# Design review of a minibinder against YaaK

Target, the nucleoid-associated protein YaaK: MRGGMGNMQKMMKQMQKMQKDMAKAQEELAEKVVEGTAGGGMVTVKANGQKEILDVIIKEEVVDPEDIDMLQDLVLAATNEALKKVDEITNETMGQFTKGMNMPGLF

Starting binder, 65 residues: SEEEMAREAERLLREQIQRLHRFKKAGLPPEATEEIMEEIIRLAAEEGGYDPEDVRRRIERVLAQ

The site was largely helical and rich in methionine. Binder helix 1 ran along target Met8, Met12, Met15, Met18, Gln19, Met22 and Gln26. The following loop rested on target Met94, and helix 2 reached from target Phe97, Thr98 and Met101 back to Lys10 and Met11.

All structures and binding effects described here were computed, not measured. Each candidate carried one or two changes to the binder and was compared with the template, the best design up to that point.

## Helix 2 and its neighbours

The first candidate made the change Ile36→Val, shortening a helix 2 side chain that touched target Met22, Phe97, Thr98 and Met101. Computed binding stayed about level, and the template was kept. Of those partners valine retained only Met101, which suggested some tolerance for a smaller branched residue.

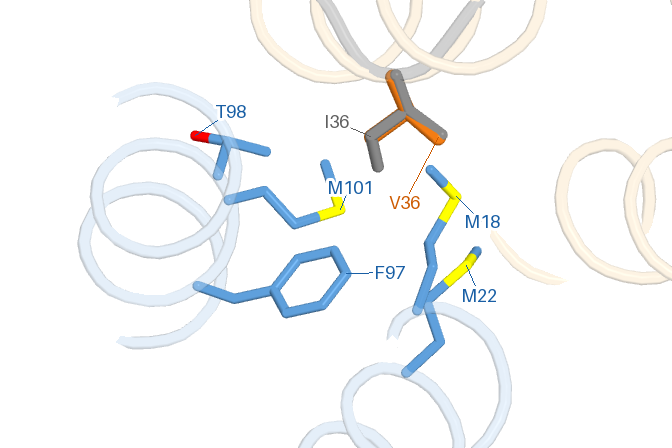
Ile36→Val, with the old side chain in gray, the new one in orange, and target Met18, Met22, Phe97, Thr98 and Met101 in blue. These views use one predicted model apiece and draw its polar contacts as dashes; a bond that most other predictions lack is treated as absent in the text.

Leu13→Pro in helix 1 was paired with Glu39→Asp in helix 2. The leucine had only grazed target Met11 and Met15, while the glutamate lay against target Met18 and Met101. Predicted affinity was far lower. No reliable bound arrangement emerged. Proline probably disrupted its helix, although aspartate's shorter reach may also have mattered.

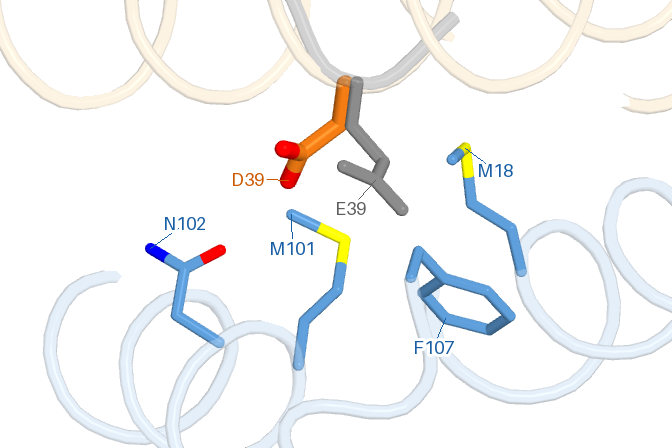
Glu39→Asp, overlaid on the template's pose, with target Met18, Met101, Asn102 and Phe107.

Glu39→Gln came with Leu43→Arg, altering the residue beside target Met18 and Met101 and a leucine that touched target Gln14 and Met15. This candidate underperformed badly in silico and could not be placed on the target with confidence. Removing a negative charge and adding a positive one near the methionines may both have hurt, but neither was tested alone.

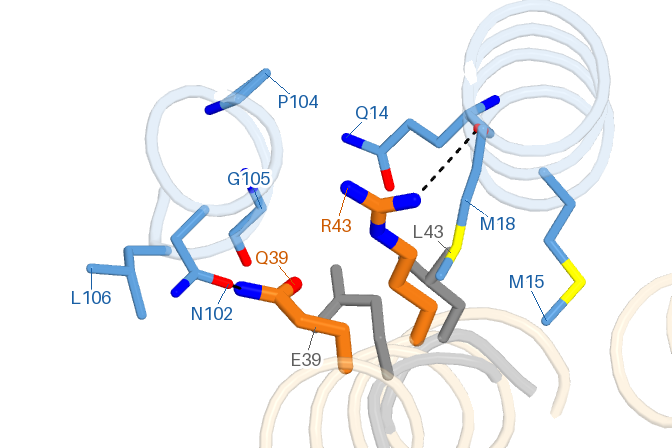
Leu43→Arg and Glu39→Gln, with target residues including Gln14, Met15, Met18 and Asn102.

## The loop and the face of helix 2

Leu28→Ile reshaped the loop residue resting on target Met94. Computed binding went up, and the candidate became the template. Isoleucine kept that contact and binder Ala32 joined it, although binder Ile36 lost target Thr98 and binder Ile40 lost target Met15. Branching closer to the backbone may have seated the loop better.

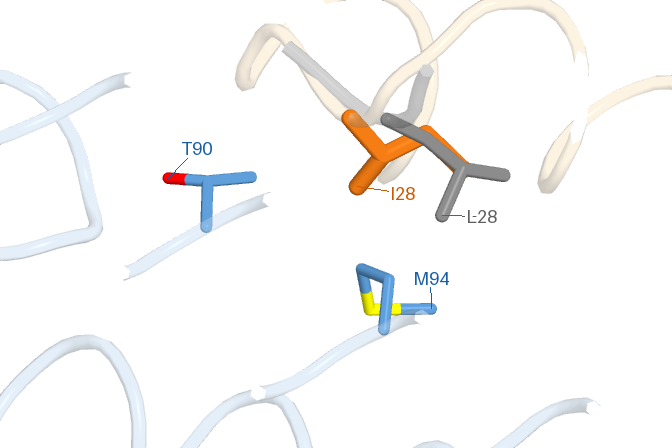
Leu28→Ile beside target Thr90 and Met94.

Glu35→Ala trimmed a helix 2 residue that lay against target Thr98 and hydrogen-bonded to it. The change was predicted to be harmless, but was not adopted. Alanine still touched the threonine, and binder Ile40 regained target Met15, so the hydrogen bond appeared dispensable.

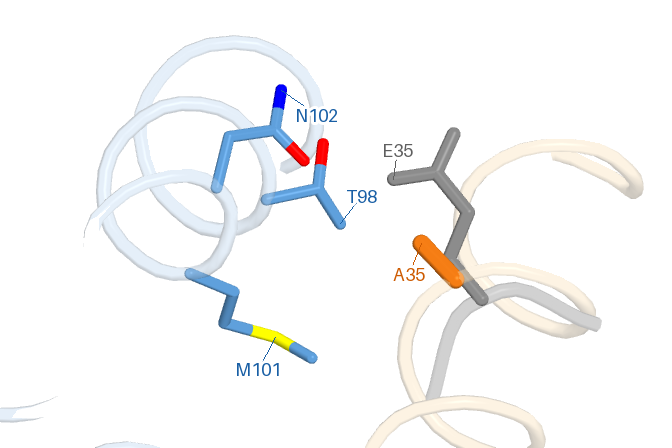
Glu35→Ala with target Thr98, Met101 and Asn102.

Leu20→Met and Leu43→Tyr replaced a helix 1 leucine that brushed target Met22 and the helix 2 leucine on target Gln14 and Met15. Together they were predicted to weaken binding greatly. The methionine found no stable partner, the tyrosine touched target Gln14 and Met18 but not Met15, and binder Arg19 lost target Gln19. The ring may have fitted poorly, or the methionine may have disturbed the binder's own packing.

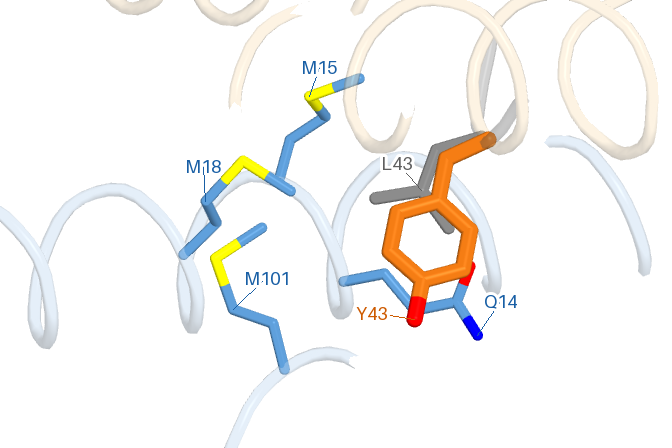
Leu43→Tyr with target Gln14, Met15, Met18 and Met101.

Glu47→Phe removed a helix 2 salt bridge to target Lys10. The glutamate had also touched target Met11 and shared a backbone hydrogen bond with target Met8. Predicted affinity was essentially unchanged, and the template stood. The ring lay against target Asn7, Lys10 and Met11, perhaps offsetting the lost polar interactions.

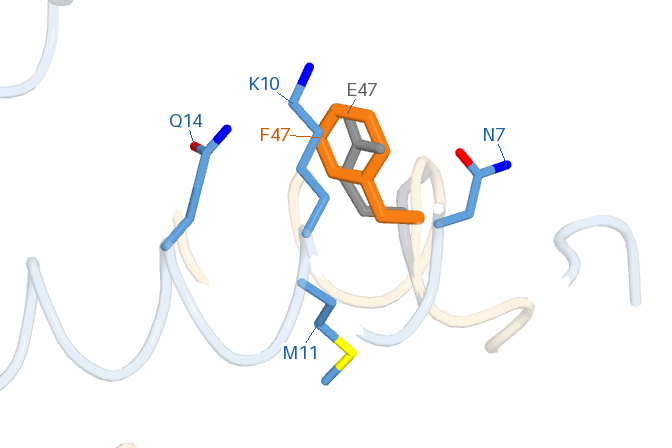
Glu47→Phe with target Asn7, Lys10, Met11 and Gln14.

## The middle of helix 1

Gln16→Met put a nonpolar side chain where glutamine had touched target Met15, Met18 and Gln19. The candidate performed about as well as the template in silico and was set aside. Methionine added target Met22, binder Leu12 moved from target Met12 to Met15 and Gln19, and binder Glu15 hydrogen-bonded to target Gln19. Contacts lost by binder Ala9 and Arg19 may have cancelled these gains.

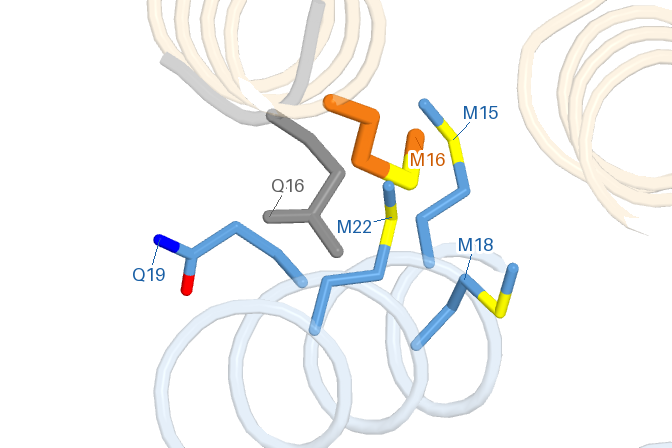
Gln16→Met among target Met15, Met18, Gln19 and Met22.

Gln16→Met was then combined with Asp54→Glu, at a helix 3 position with no lasting target contact. Predicted affinity was higher, and both changes entered the template. Methionine touched target Met18, Gln19 and Met22, and binder Leu12 and Glu15 made the same gains as before. Comparison with the previous candidate pointed to Glu54, at least alongside Met16, but it stayed clear of the target, so the contacts did not explain the benefit.

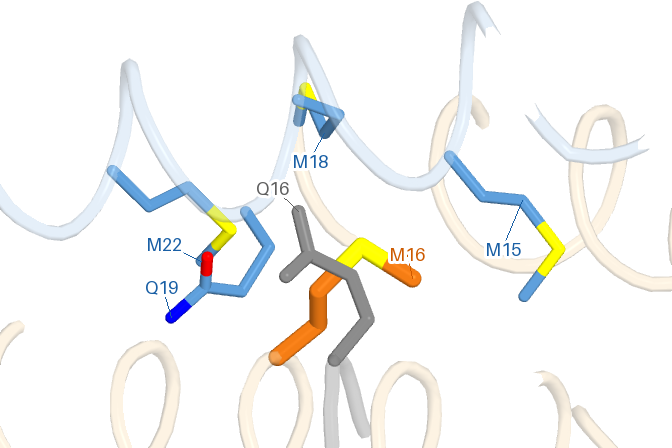
Gln16→Met in the paired candidate, with target Met15, Met18, Gln19 and Met22.

## Across the two contact helices

Ala26→His changed the end of helix 1, next to target Gln50, while Ile36→Met changed the residue on target Met22, Phe97, Thr98 and Met101. Computed binding went down sharply. Histidine only skimmed target Gln26 and Lys51. Methionine gained target Met18 and Met94 and gave up Thr98, while binder Leu12, Phe23 and Ile40 each lost a partner. Either change could have unsettled the surrounding fit.

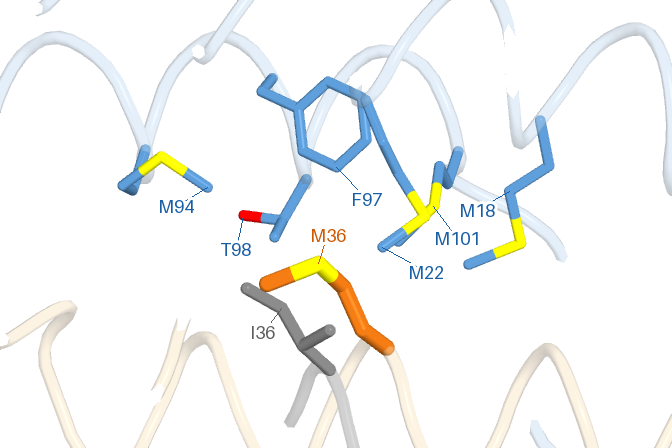
Ile36→Met with target Met18, Met22, Met94, Phe97, Thr98 and Met101.

Ile40→Met lengthened a helix 2 side chain that touched target Met22. It was predicted to be harmful. The binder took a different pose, with the new methionine on target Met11, suggesting that the compact isoleucine had helped hold the helices in register.

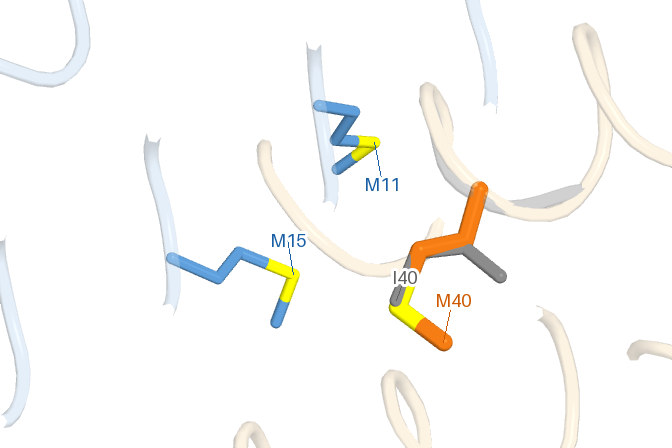
Ile40→Met with target Met11 and Met15, the template overlaid on the new pose.

Glu8→Met and Arg22→Gly both fell in helix 1, where the glutamate touched target Met12 and the arginine just reached target Gln26 and Gln50. The pair underperformed in silico. Methionine kept the same partner, glycine had none, and binder Ile40 lost target Met22. Glycine may have loosened the helix, though its effect was not isolated.

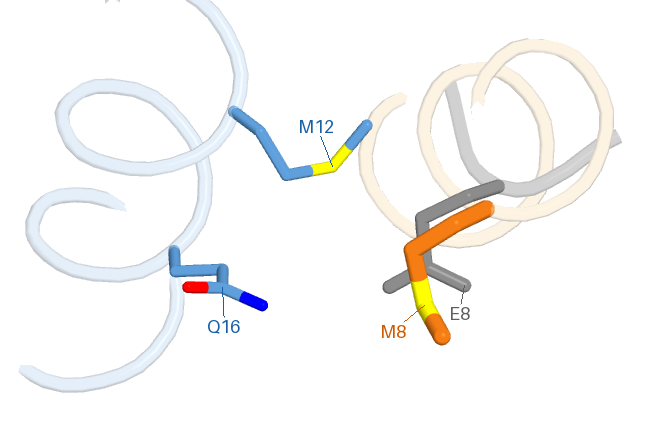
Glu8→Met beside target Met12 and Gln16.

Glu15→Thr and Ile28→Met replaced the helix 1 hydrogen-bond partner of target Gln19 and the loop residue on target Met94. Predicted affinity was much lower. Threonine scarcely reached the glutamine, and although methionine kept the loop contact, binder Phe23 lost target Leu29 and binder Ala26 lost target Gln50. The missing hydrogen bond and a more flexible loop side chain were both plausible causes.

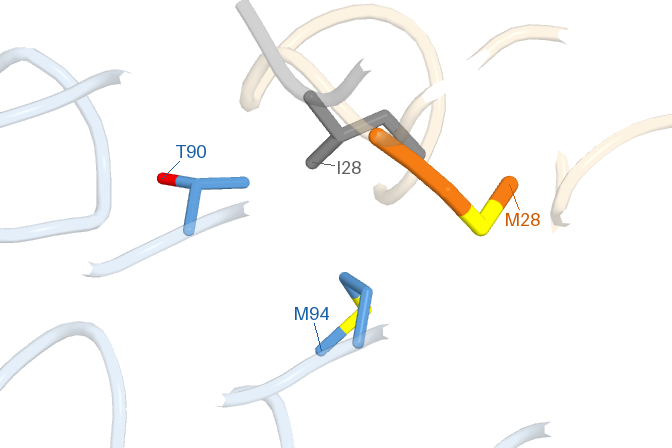
Ile28→Met beside target Thr90 and Met94.

## Along the face of helix 1

Ala9→His enlarged a residue in slight contact with target Met12 and Met15. Computed binding went down. In an altered pose, histidine touched target Met5 and hydrogen-bonded to the backbone of target Gly4. The original arrangement may have lacked room for the ring.

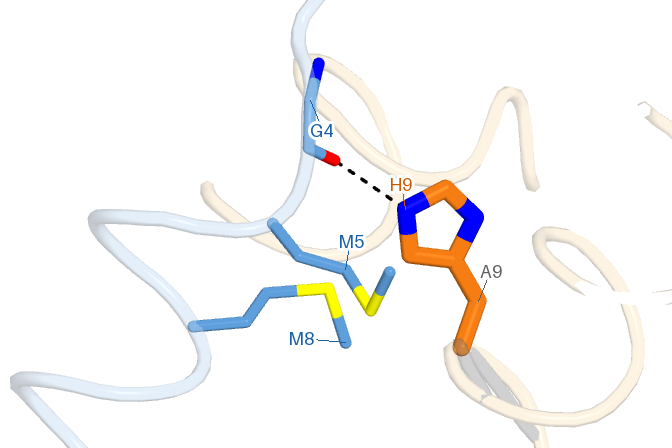
Ala9→His with target Gly4, Met5 and Met8, the template overlaid on the new pose.

Phe23→Tyr added a hydroxyl to a ring nestled among target Met22, Ala25, Gln26, Leu29 and Met94. This was predicted to be very harmful. Tyrosine hydrogen-bonded to the backbone of target Met22 and Ala23 but lost Ala25 and Leu29, and binder Leu12 and Ala26 also lost contacts. Accommodating a polar group probably pulled the ring out of its largely nonpolar seat.

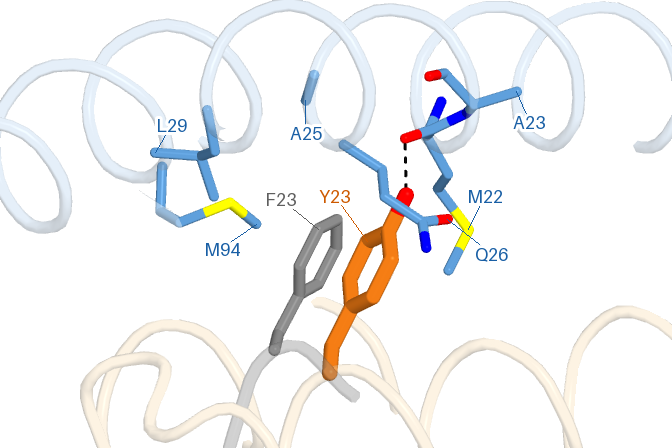
Phe23→Tyr with target Met22, Ala23, Ala25, Gln26, Leu29 and Met94.

Arg19→Thr shortened a side chain that lay along target Met22 and Ala23 and hydrogen-bonded to target Gln26. The change was predicted to weaken binding. The pose shifted, leaving threonine on target Met12 and Met15. Arginine's length and polar tip had probably helped locate the helix.

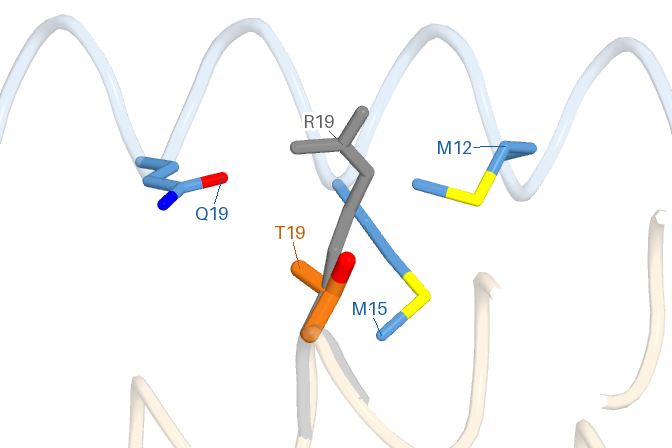
Arg19→Thr with target Met12, Met15 and Gln19, the template overlaid on the new pose.

Ala26→Tyr placed a large ring where alanine had touched target Gln50. The candidate outperformed the template in silico and replaced it. Tyrosine kept that contact, lay against target Gln26 and Leu29, and hydrogen-bonded to Gln26. It seemed to suit this partly polar edge, which histidine had hardly engaged in the earlier paired candidate.

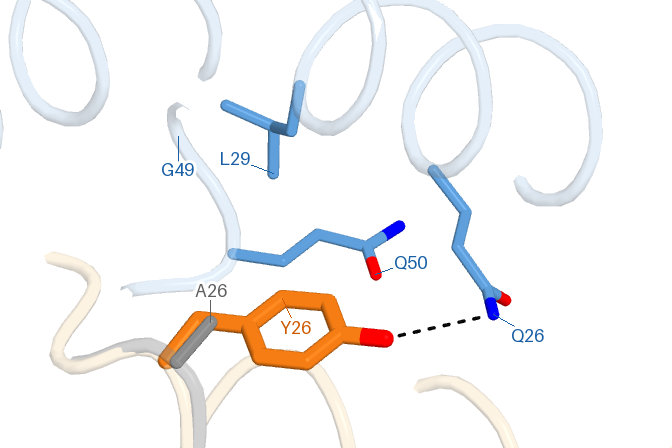
Ala26→Tyr with target Gln26, Leu29, Gly49 and Gln50.

## The interface as a whole

The best design carried Gln16→Met, Ala26→Tyr, Leu28→Ile and Asp54→Glu. Its predicted affinity was far higher than that of the starting binder, and its interface was modelled with confidence.

Final binder: SEEEMAREAERLLREMIQRLHRFKKYGIPPEATEEIMEEIIRLAAEEGGYDPEEVRRRIERVLAQ

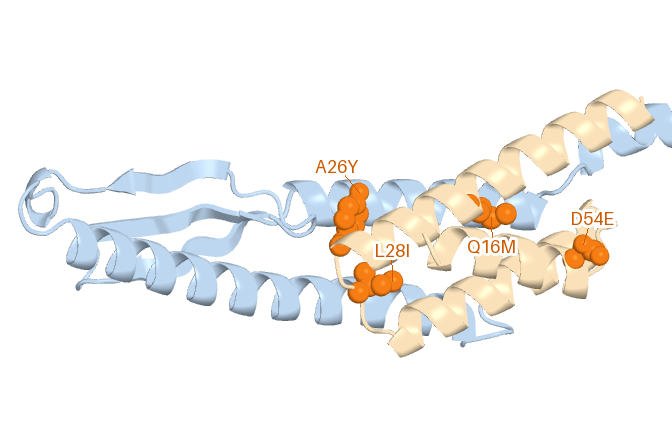
The final complex, with the target in pale blue, the binder in pale orange and the changed side chains as orange spheres.

The predictions favored close nonpolar packing over target Met15, Met18, Met22, Met94 and Met101, with hydrogen bonds to the flanking glutamines. On the binder, single changes supported phenylalanine at 23, tyrosine at 26, isoleucine at 28 and 40, a long arginine at 19 and a small alanine at 9. Support for binder Glu15, Met16, Glu39, Leu43 and Glu54 came only from paired changes and was less certain. Binder position 35 tolerated alanine, 36 valine and 47 phenylalanine.

The predictions argued against a hydroxyl at binder position 23, histidine at 9, a short side chain at 19 and methionine at 40. More tentatively, they disfavored proline or glycine within helix 1 and arginine or tyrosine at 43. Added contacts appeared most useful when they left the packing around target Met22, Leu29 and Met94 intact.